# A Nanobody at the Surface of a DUF2171 Protein

An aspartate on a short helix gave this site its most distinctive feature, offering a binder both a negative charge and a stretch of accessible backbone. It belonged to our target, the DUF2171 domain-containing protein from Novosphingobium ginsenosidimutans. Every structure and binding outcome here was predicted by computation, and none was measured.

The target sequence: MGGEPGQQGSLGEQIREHMRVVDAEGTQIGTVDSFENDQIKLTRSGSSDGEHHYLPIDRVAGIEGETIRLHETGQSVFGNNGS

The starting nanobody: QVQLVESGGGLVQAGGSLRLSCVVSGSGSKFINGGWYRQAPGKQRELVAAINRRDHIHYVDSVKGRFTISKDNAKKTVYLQMNSLKPEDTADYFCNLWVLSGGLTNVWGQGTQVTVSS

Structure prediction before any mutation:
């Protein structure tokens, strides 16, 4: 649920733990752990290096239900599964 | 408090064009991201297009090449130019903005109906 028409609220409260993060092509690149300092913190469980990775809010194109979609493909995201 | 006003919806024949506008009001807010979403009856609201403060743009595949999102920072307006409209584009279209106004705020408009007749 992306909010009701005519409504206003904190974006940080809309970005919740467990939401899927997908790139521009729909490929899942991670799962939300938290939202802090205008960045999405991804869970460690999907990370190849065992570390949390962060995505600045500028990378986000939009939110559809429980899915966060990014502007770019996973190649443009620091800390992708290949590193 | 930030408010959004959408306009430009209406009834149009297939193959036609419409231009949606989303005007932002509210002092002291800084634009972060603007998007257009649509919701057809019985369907979930879906992202159509988005543009951020750095001019990064995203379109859903079904509208690429037909729709163009743009913004005018001086007028605090986000536009969606919709060309080659199809009946499946029929929906209520909502503007959604993320602004920095004391905090990172998510604001929705009231929606504007687009109906494409065959």
């Amino acid at each position: 649920m992306g909010g009701e028409p005519g409504q206003q609220g904190s974006l940080g409260e809309q970005i919740r733990e467990h939401m899927r993060v997908v790139d521009a092509e729909g490929t899942q690149i991670g799962t939300v752990d938290s939202f802090e300092n205008d960045q999405i913190k991804l869970t460690r469980s999907g990370s190849s290096d065992g570390e949390h990775h962060y995505l600045p809010i500028d990378r986000v194109a939009g939110i559809e239900g429980e899915t966060i979609r990014l502007h770019e493909t996973g190649q443009s995201v620091f800390g992708n599964n290949g590193s | 408090q930030v408010q959004l006003v959408e306009s430009g919806g209406g009834l149009v024949q297939a193959g036609g064009s419409l231009r949606l506008s989303c005007v932002v009001s509210g002092s002291g807010s800084k634009f972060i991201n603007g998007g257009w979403y649509r919701q057809a009856p019985g369907k979930q609201r879906e992202l159509v297009a988005a543009i951020n403060r750095r001019d990064h743009i995203h379109y859903v595949d079904s509208v690429k090449g037909r729709f163009t999102i743009s913004k005018d920072n001086a007028k605090k307006t986000v536009y969606l130019q919709m060309n080659s409209l199809k009946p499946e584009d029929t929906a209520d279209y909502f503007c959604n903005l993320w602004v920095l106004s004391g905090g990172l705020t998510n604001v929705w408009g009231q929606g504007t109906q687009v109906t494409v007749s065959s």

With each chain numbered sequentially, rather than by an antibody scheme, that aspartate was D58. The nanobody's second binding loop, CDR2, faced it and the target's A61 and H71. CDR3 lay along target residues Q8 to L11, while the framework met the target's N-terminal tail and the strand carrying I63 and E64. Each mutant was made from, and compared with, the best design so far, which we'll call the parent sequence.

## The CDR2 and CDR3 contacts

We begin in CDR2 with R53->S, which sent computed binding down. The arginine had formed a salt bridge with the target's D58, whereas the short, neutral serine made no lasting contact. Losing that charge pair was the likely cost, although the binder's W108 also left target P5, and its N33 gained a hydrogen bond to target H71.

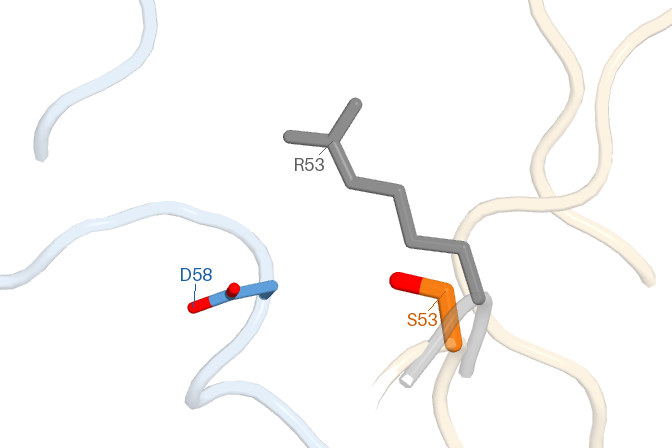
R53->S beside target D58, with the old side chain in gray, the new one in orange and the target in blue. The close-ups each come from a single predicted structure, whose polar contacts are dashed; the description keeps to bonds found in a majority of the models.

Over in CDR3, T105->S came with V107->N, and computed binding fell sharply. Both original residues had rested against the target's Q8, and the mutant could not be placed on the target with confidence. Threonine and valine favor an extended backbone, so replacing both may have loosened this strand-like segment.

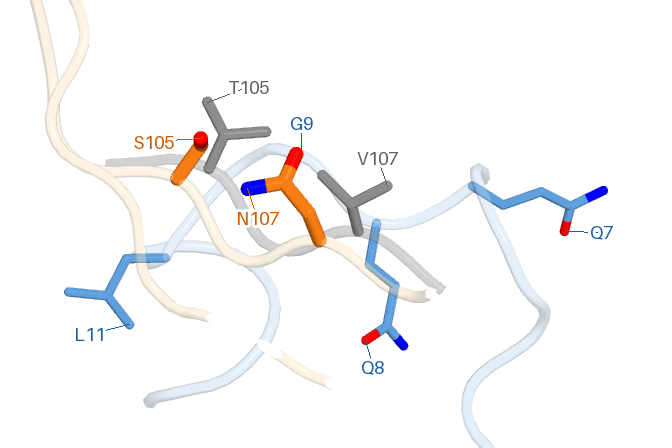
T105->S and V107->N, with target Q7, Q8, G9 and L11.

The binder substitution I57->L, in CDR2, left computed binding about level. Isoleucine had only grazed the target's H71, and leucine made a hydrogen bond to it through its backbone. That bond brought no evident benefit, and the parent sequence was kept.

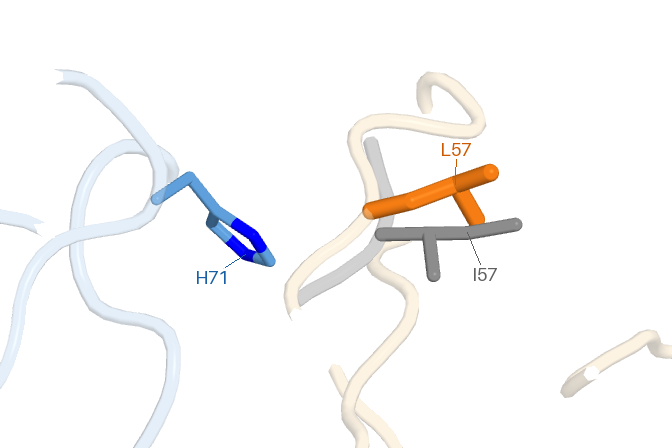
The binder's I57->L next to target H71.

Next came G34->A in CDR1 with R53->S and H56->Y in CDR2, and computed binding went down. Position 34 had no stable target contact either way. Tyrosine kept the histidine's contact with target H71 and added E72, but serine again gave up the salt bridge to D58, and the binder's R45 lost its hydrogen bond to target G3. Since R53->S had hurt alone, it plausibly contributed here.

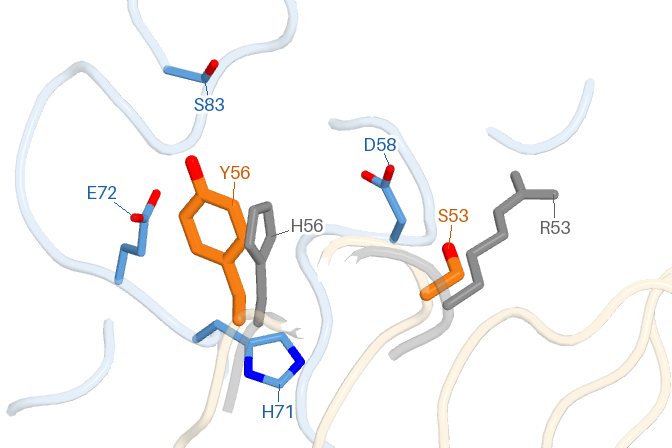
H56->Y and R53->S, with target D58, H71 and E72.

Computed binding dropped steeply when the binder took R53->F, R54->N and I57->W together. R53 had held the salt bridge, while the other two had merely brushed target D58 and H71, respectively. No reliable complex emerged. Removing two positive charges near an aspartate could have been responsible, as could adding two bulky rings.

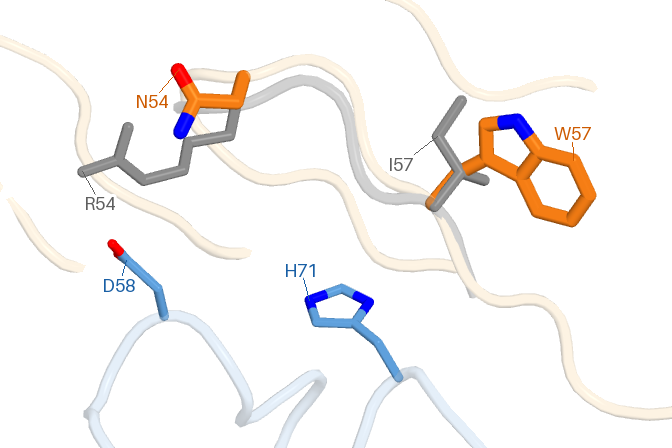
The binder's R54->N and I57->W, overlaid on the parent pose near target D58 and H71.

Combining I32->V in CDR1 with N106->P and V107->T in CDR3 also drove computed binding far down, leaving the binder's placement uncertain. I32 had scarcely reached the target, and V107 had lain against its Q8. N106 had done more, pairing backbones with target G9, touching L11 and hydrogen bonding to Q14. Proline has no backbone amide hydrogen to donate, which made it the natural suspect, though it was never tested alone.

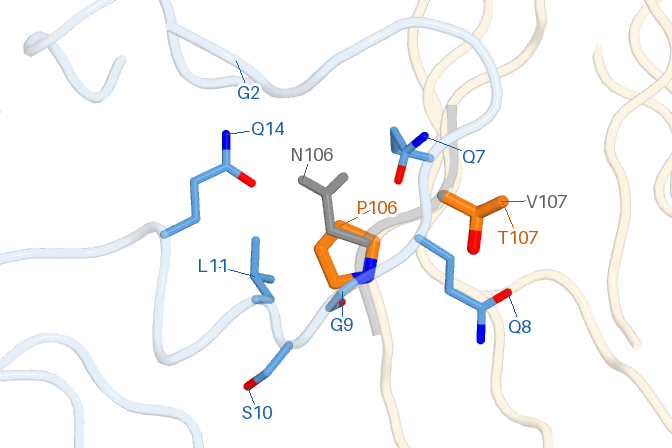
N106->P and V107->T, overlaid on the parent pose beside target Q8, G9, L11 and Q14.

With N106->L alone, computed binding went up. Leucine preserved the backbone bond to target G9 and the contact with L11, and it packed against Q14 where asparagine had made a hydrogen bond. Nearby, the binder's L104 picked up target D38, and its W108 picked up E4. A nonpolar side chain apparently suited the neighborhood of L11 well enough to outweigh the lost polar bond. This mutant became the parent sequence.

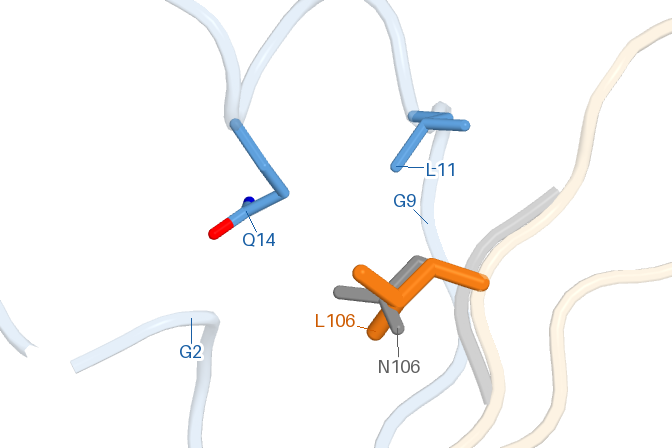
N106->L among target G2, G9, L11 and Q14.

## Around the target's D58 and H71

Back in CDR2, H56->Y by itself lowered computed binding. Histidine had leaned on target H71, and tyrosine reached both H71 and E72, so the contacts alone did not explain the decline. Notice that touching more of the target did not guarantee a better prediction.

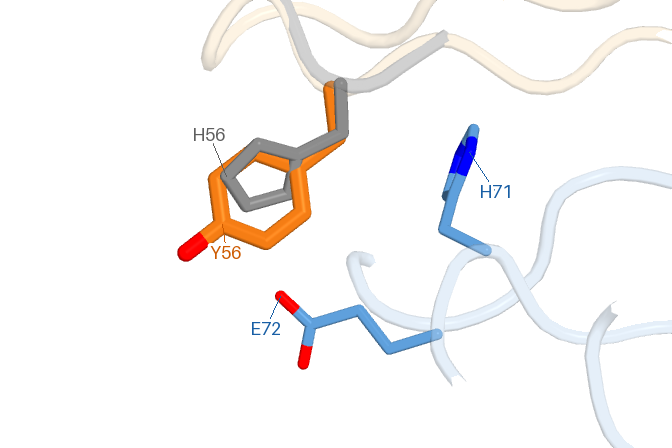
H56->Y beside target H71 and E72.

The single substitution N52->H brought a large fall in computed binding. Asparagine had hydrogen bonded to the backbone of target D58, and with histidine there was no trustworthy bound arrangement. A bond to backbone demands a particular distance and angle, which the larger, rigid ring perhaps could not provide.

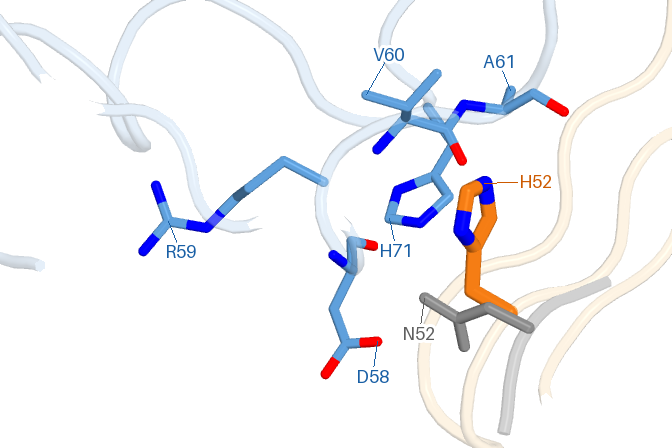
N52->H, overlaid on the parent pose near target D58, R59, V60, A61 and H71.

When N52->R and R54->V were joined by L104->Y in CDR3, computed binding plunged, and the complex became uncertain. Long arginine replaced the asparagine that had bonded to the target's D58 backbone, while valine replaced a residue that hardly met D58. L104 had paired backbones with target L11 and nestled against L11, F35 and D38. Position 52 had already proved sensitive, so we could not assume that tyrosine was to blame.

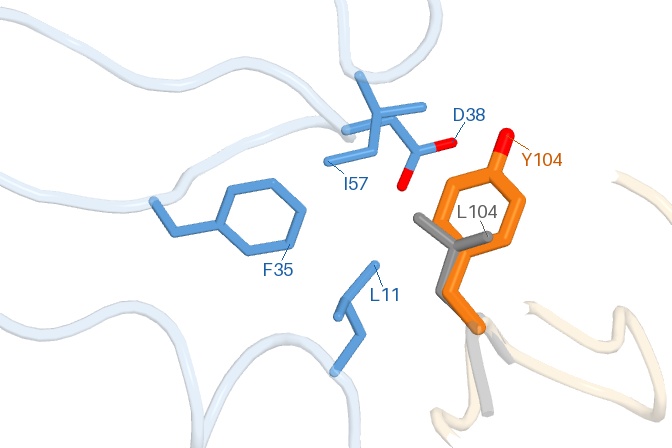
L104->Y, overlaid on the parent pose among target L11, F35, D38 and I57.

## The L11 patch and the neighboring strand

Two CDR3 substitutions, W98->I and L106->M, raised computed binding. Tryptophan had spread across target L11, I57, V60, G62 and I63, whereas isoleucine touched only L11. Methionine kept the leucine's contacts with target G9, L11 and Q14 and extended to I63. The binder's L104 now reached target I57, and its N33 and N52 both engaged H71, although its T105 left Q8.

Neighbors thus covered part of the surface that tryptophan had vacated. Perhaps a smaller residue and a flexible one let the loop settle more comfortably, but neither was tested separately. Both passed into the parent sequence.

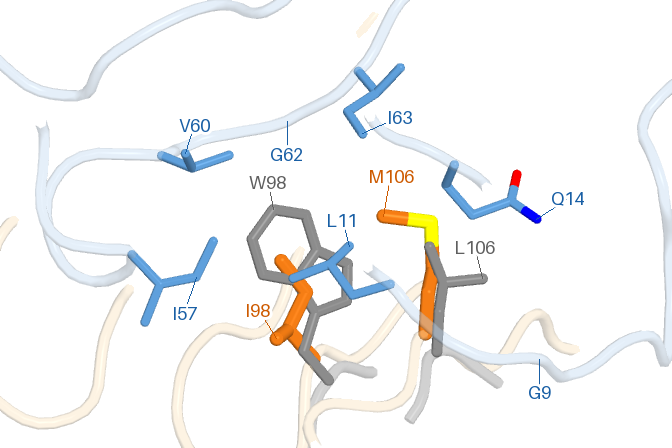
W98->I and L106->M, with target L11, Q14, I57, V60, G62 and I63.

The next mutant carried N33->D, I51->A and L104->K, one in each loop, and its computed binding sank a long way. No dependable pose was found. N33 had hydrogen bonded to target H71 and the A61 backbone, I51 had skimmed H71, and L104 had sat against target L11, D38 and I57. Aspartate lacks asparagine's side-chain hydrogen bond donor, and lysine would bring charge to a largely oily patch, so either could have done harm.

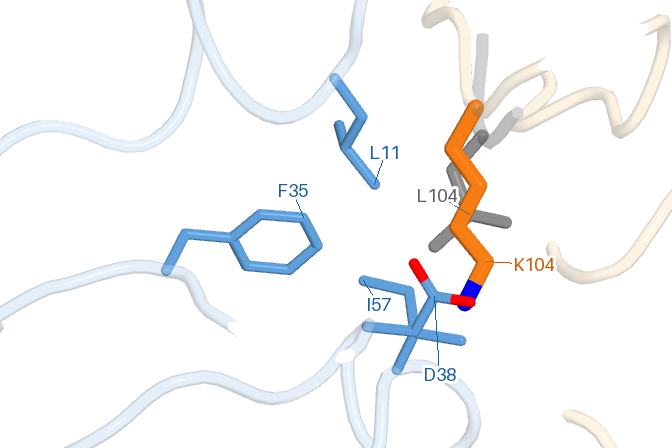
L104->K, overlaid on the parent pose among target L11, F35, D38 and I57.

Computed binding also went far down with A50->V, N52->D and I57->E in the binder's CDR2. Alanine had fitted against target A61, asparagine had engaged the D58 backbone and H71, and isoleucine had been marginal. With no convincing complex to inspect, we could only infer that valine crowded the strand, or that two new negative charges were unwelcome near D58.

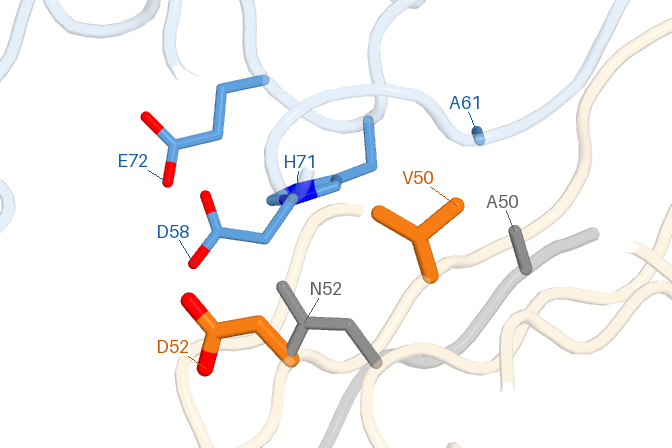
N52->D and A50->V, with target D58, A61, H71 and E72.

For the binder substitutions I57->S, M106->T and V107->Y, the result was a deep drop in computed binding, again without a credible pose. The isoleucine had made only glancing contact with target H71, but methionine had spanned L11, Q14 and I63, and valine had met Q8. Threonine was probably too short to stand in for methionine, though the other changes may have mattered too.

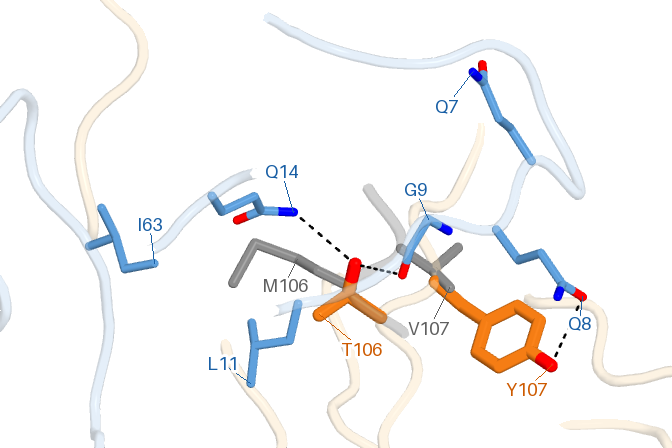
M106->T and V107->Y beside target Q8, G9, L11, Q14 and I63.

## The rims at H71 and Q8

Changing CDR2 by R54->Y, H56->V and H58->F moved computed binding up. In the parent sequence, R54 had by now formed its own salt bridge to target D58, and tyrosine replaced that with packing on the same residue. Valine retained the contact with target H71 and added E72. Phenylalanine kept the histidine's contacts with target A24, A61 and R69 and added H71.

Less polar side chains may have suited this surface, with the binder's R53 still supplying a charge. Yet tyrosine at 56 had also reached E72 and fared worse, so that contact was an unlikely explanation by itself. All three substitutions were carried forward, with no way to divide the credit.

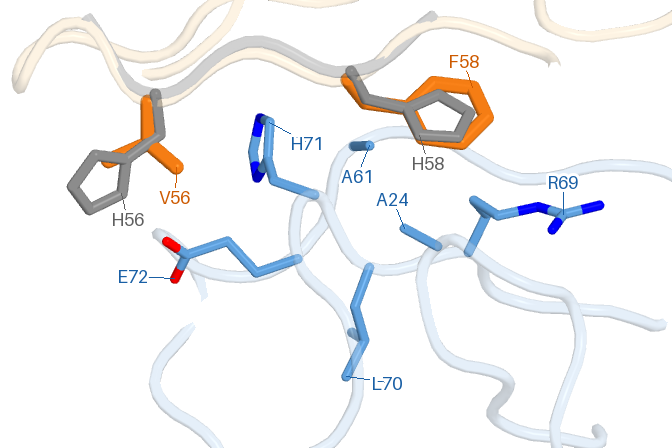
H58->F and H56->V, with target A24, A61, R69, H71 and E72.

Pairing R53->K with V107->Q took computed binding down, and the parent sequence stayed. Glutamine lay against target Q8 as valine had, but lysine lost the salt bridge and only just reached D58. Positive charge alone seemed insufficient, perhaps because arginine's longer reach and forked tip mattered, although a cost from glutamine could not be excluded.

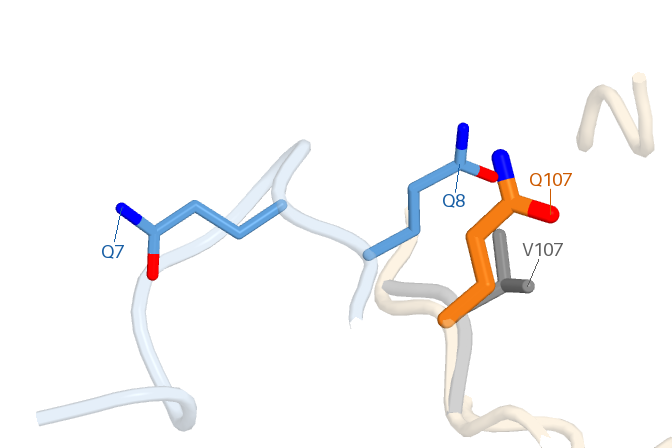
V107->Q beside target Q7 and Q8.

## The interface as a whole

The best design overall carried R54->Y, H56->V, H58->F, W98->I and N106->M, the last by way of leucine. Its computed binding stood far above that of the start, and its interface was predicted with confidence.

Its sequence: QVQLVESGGGLVQAGGSLRLSCVVSGSGSKFINGGWYRQAPGKQRELVAAINRYDVIFYVDSVKGRFTISKDNAKKTVYLQMNSLKPEDTADYFCNLIVLSGGLTMVWGQGTQVTVSS

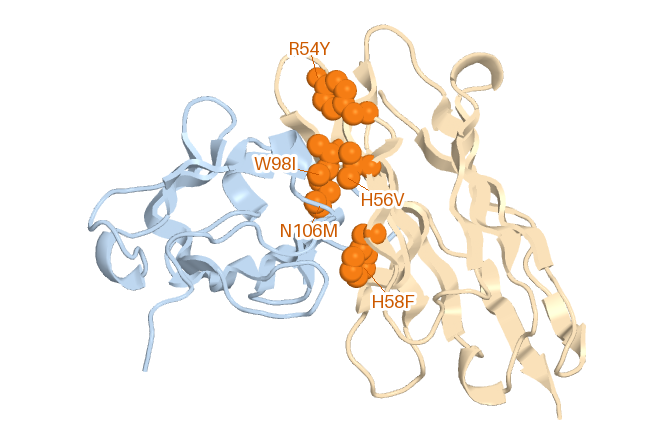
The whole final complex, with the target in pale blue, the binder in pale orange and side chains that differ from the start as orange spheres.

So what did this target want? At its D58, the predictions favored arginine at binder position 53 for the charge and asparagine at 52 for the backbone. Around its L11, they favored nonpolar, nonaromatic side chains, namely the binder's I98, L104 and M106. Across its D58, A61 and H71, they favored the binder's Y54, V56 and F58 as a set, beside a small A50 and a hydrogen-bonding N33. Backbone bonds from binder positions 104, 106, 108 and 109 held the target's N-terminal stretch, with V107 against its Q8.

The predictions argued against replacing the binder's N52 or R53, and against tyrosine at 56. Less certainly, because those substitutions came in groups, they discouraged proline or threonine at 106, lysine or tyrosine at 104, replacements for V107, and new acidic residues in CDR1 or CDR2.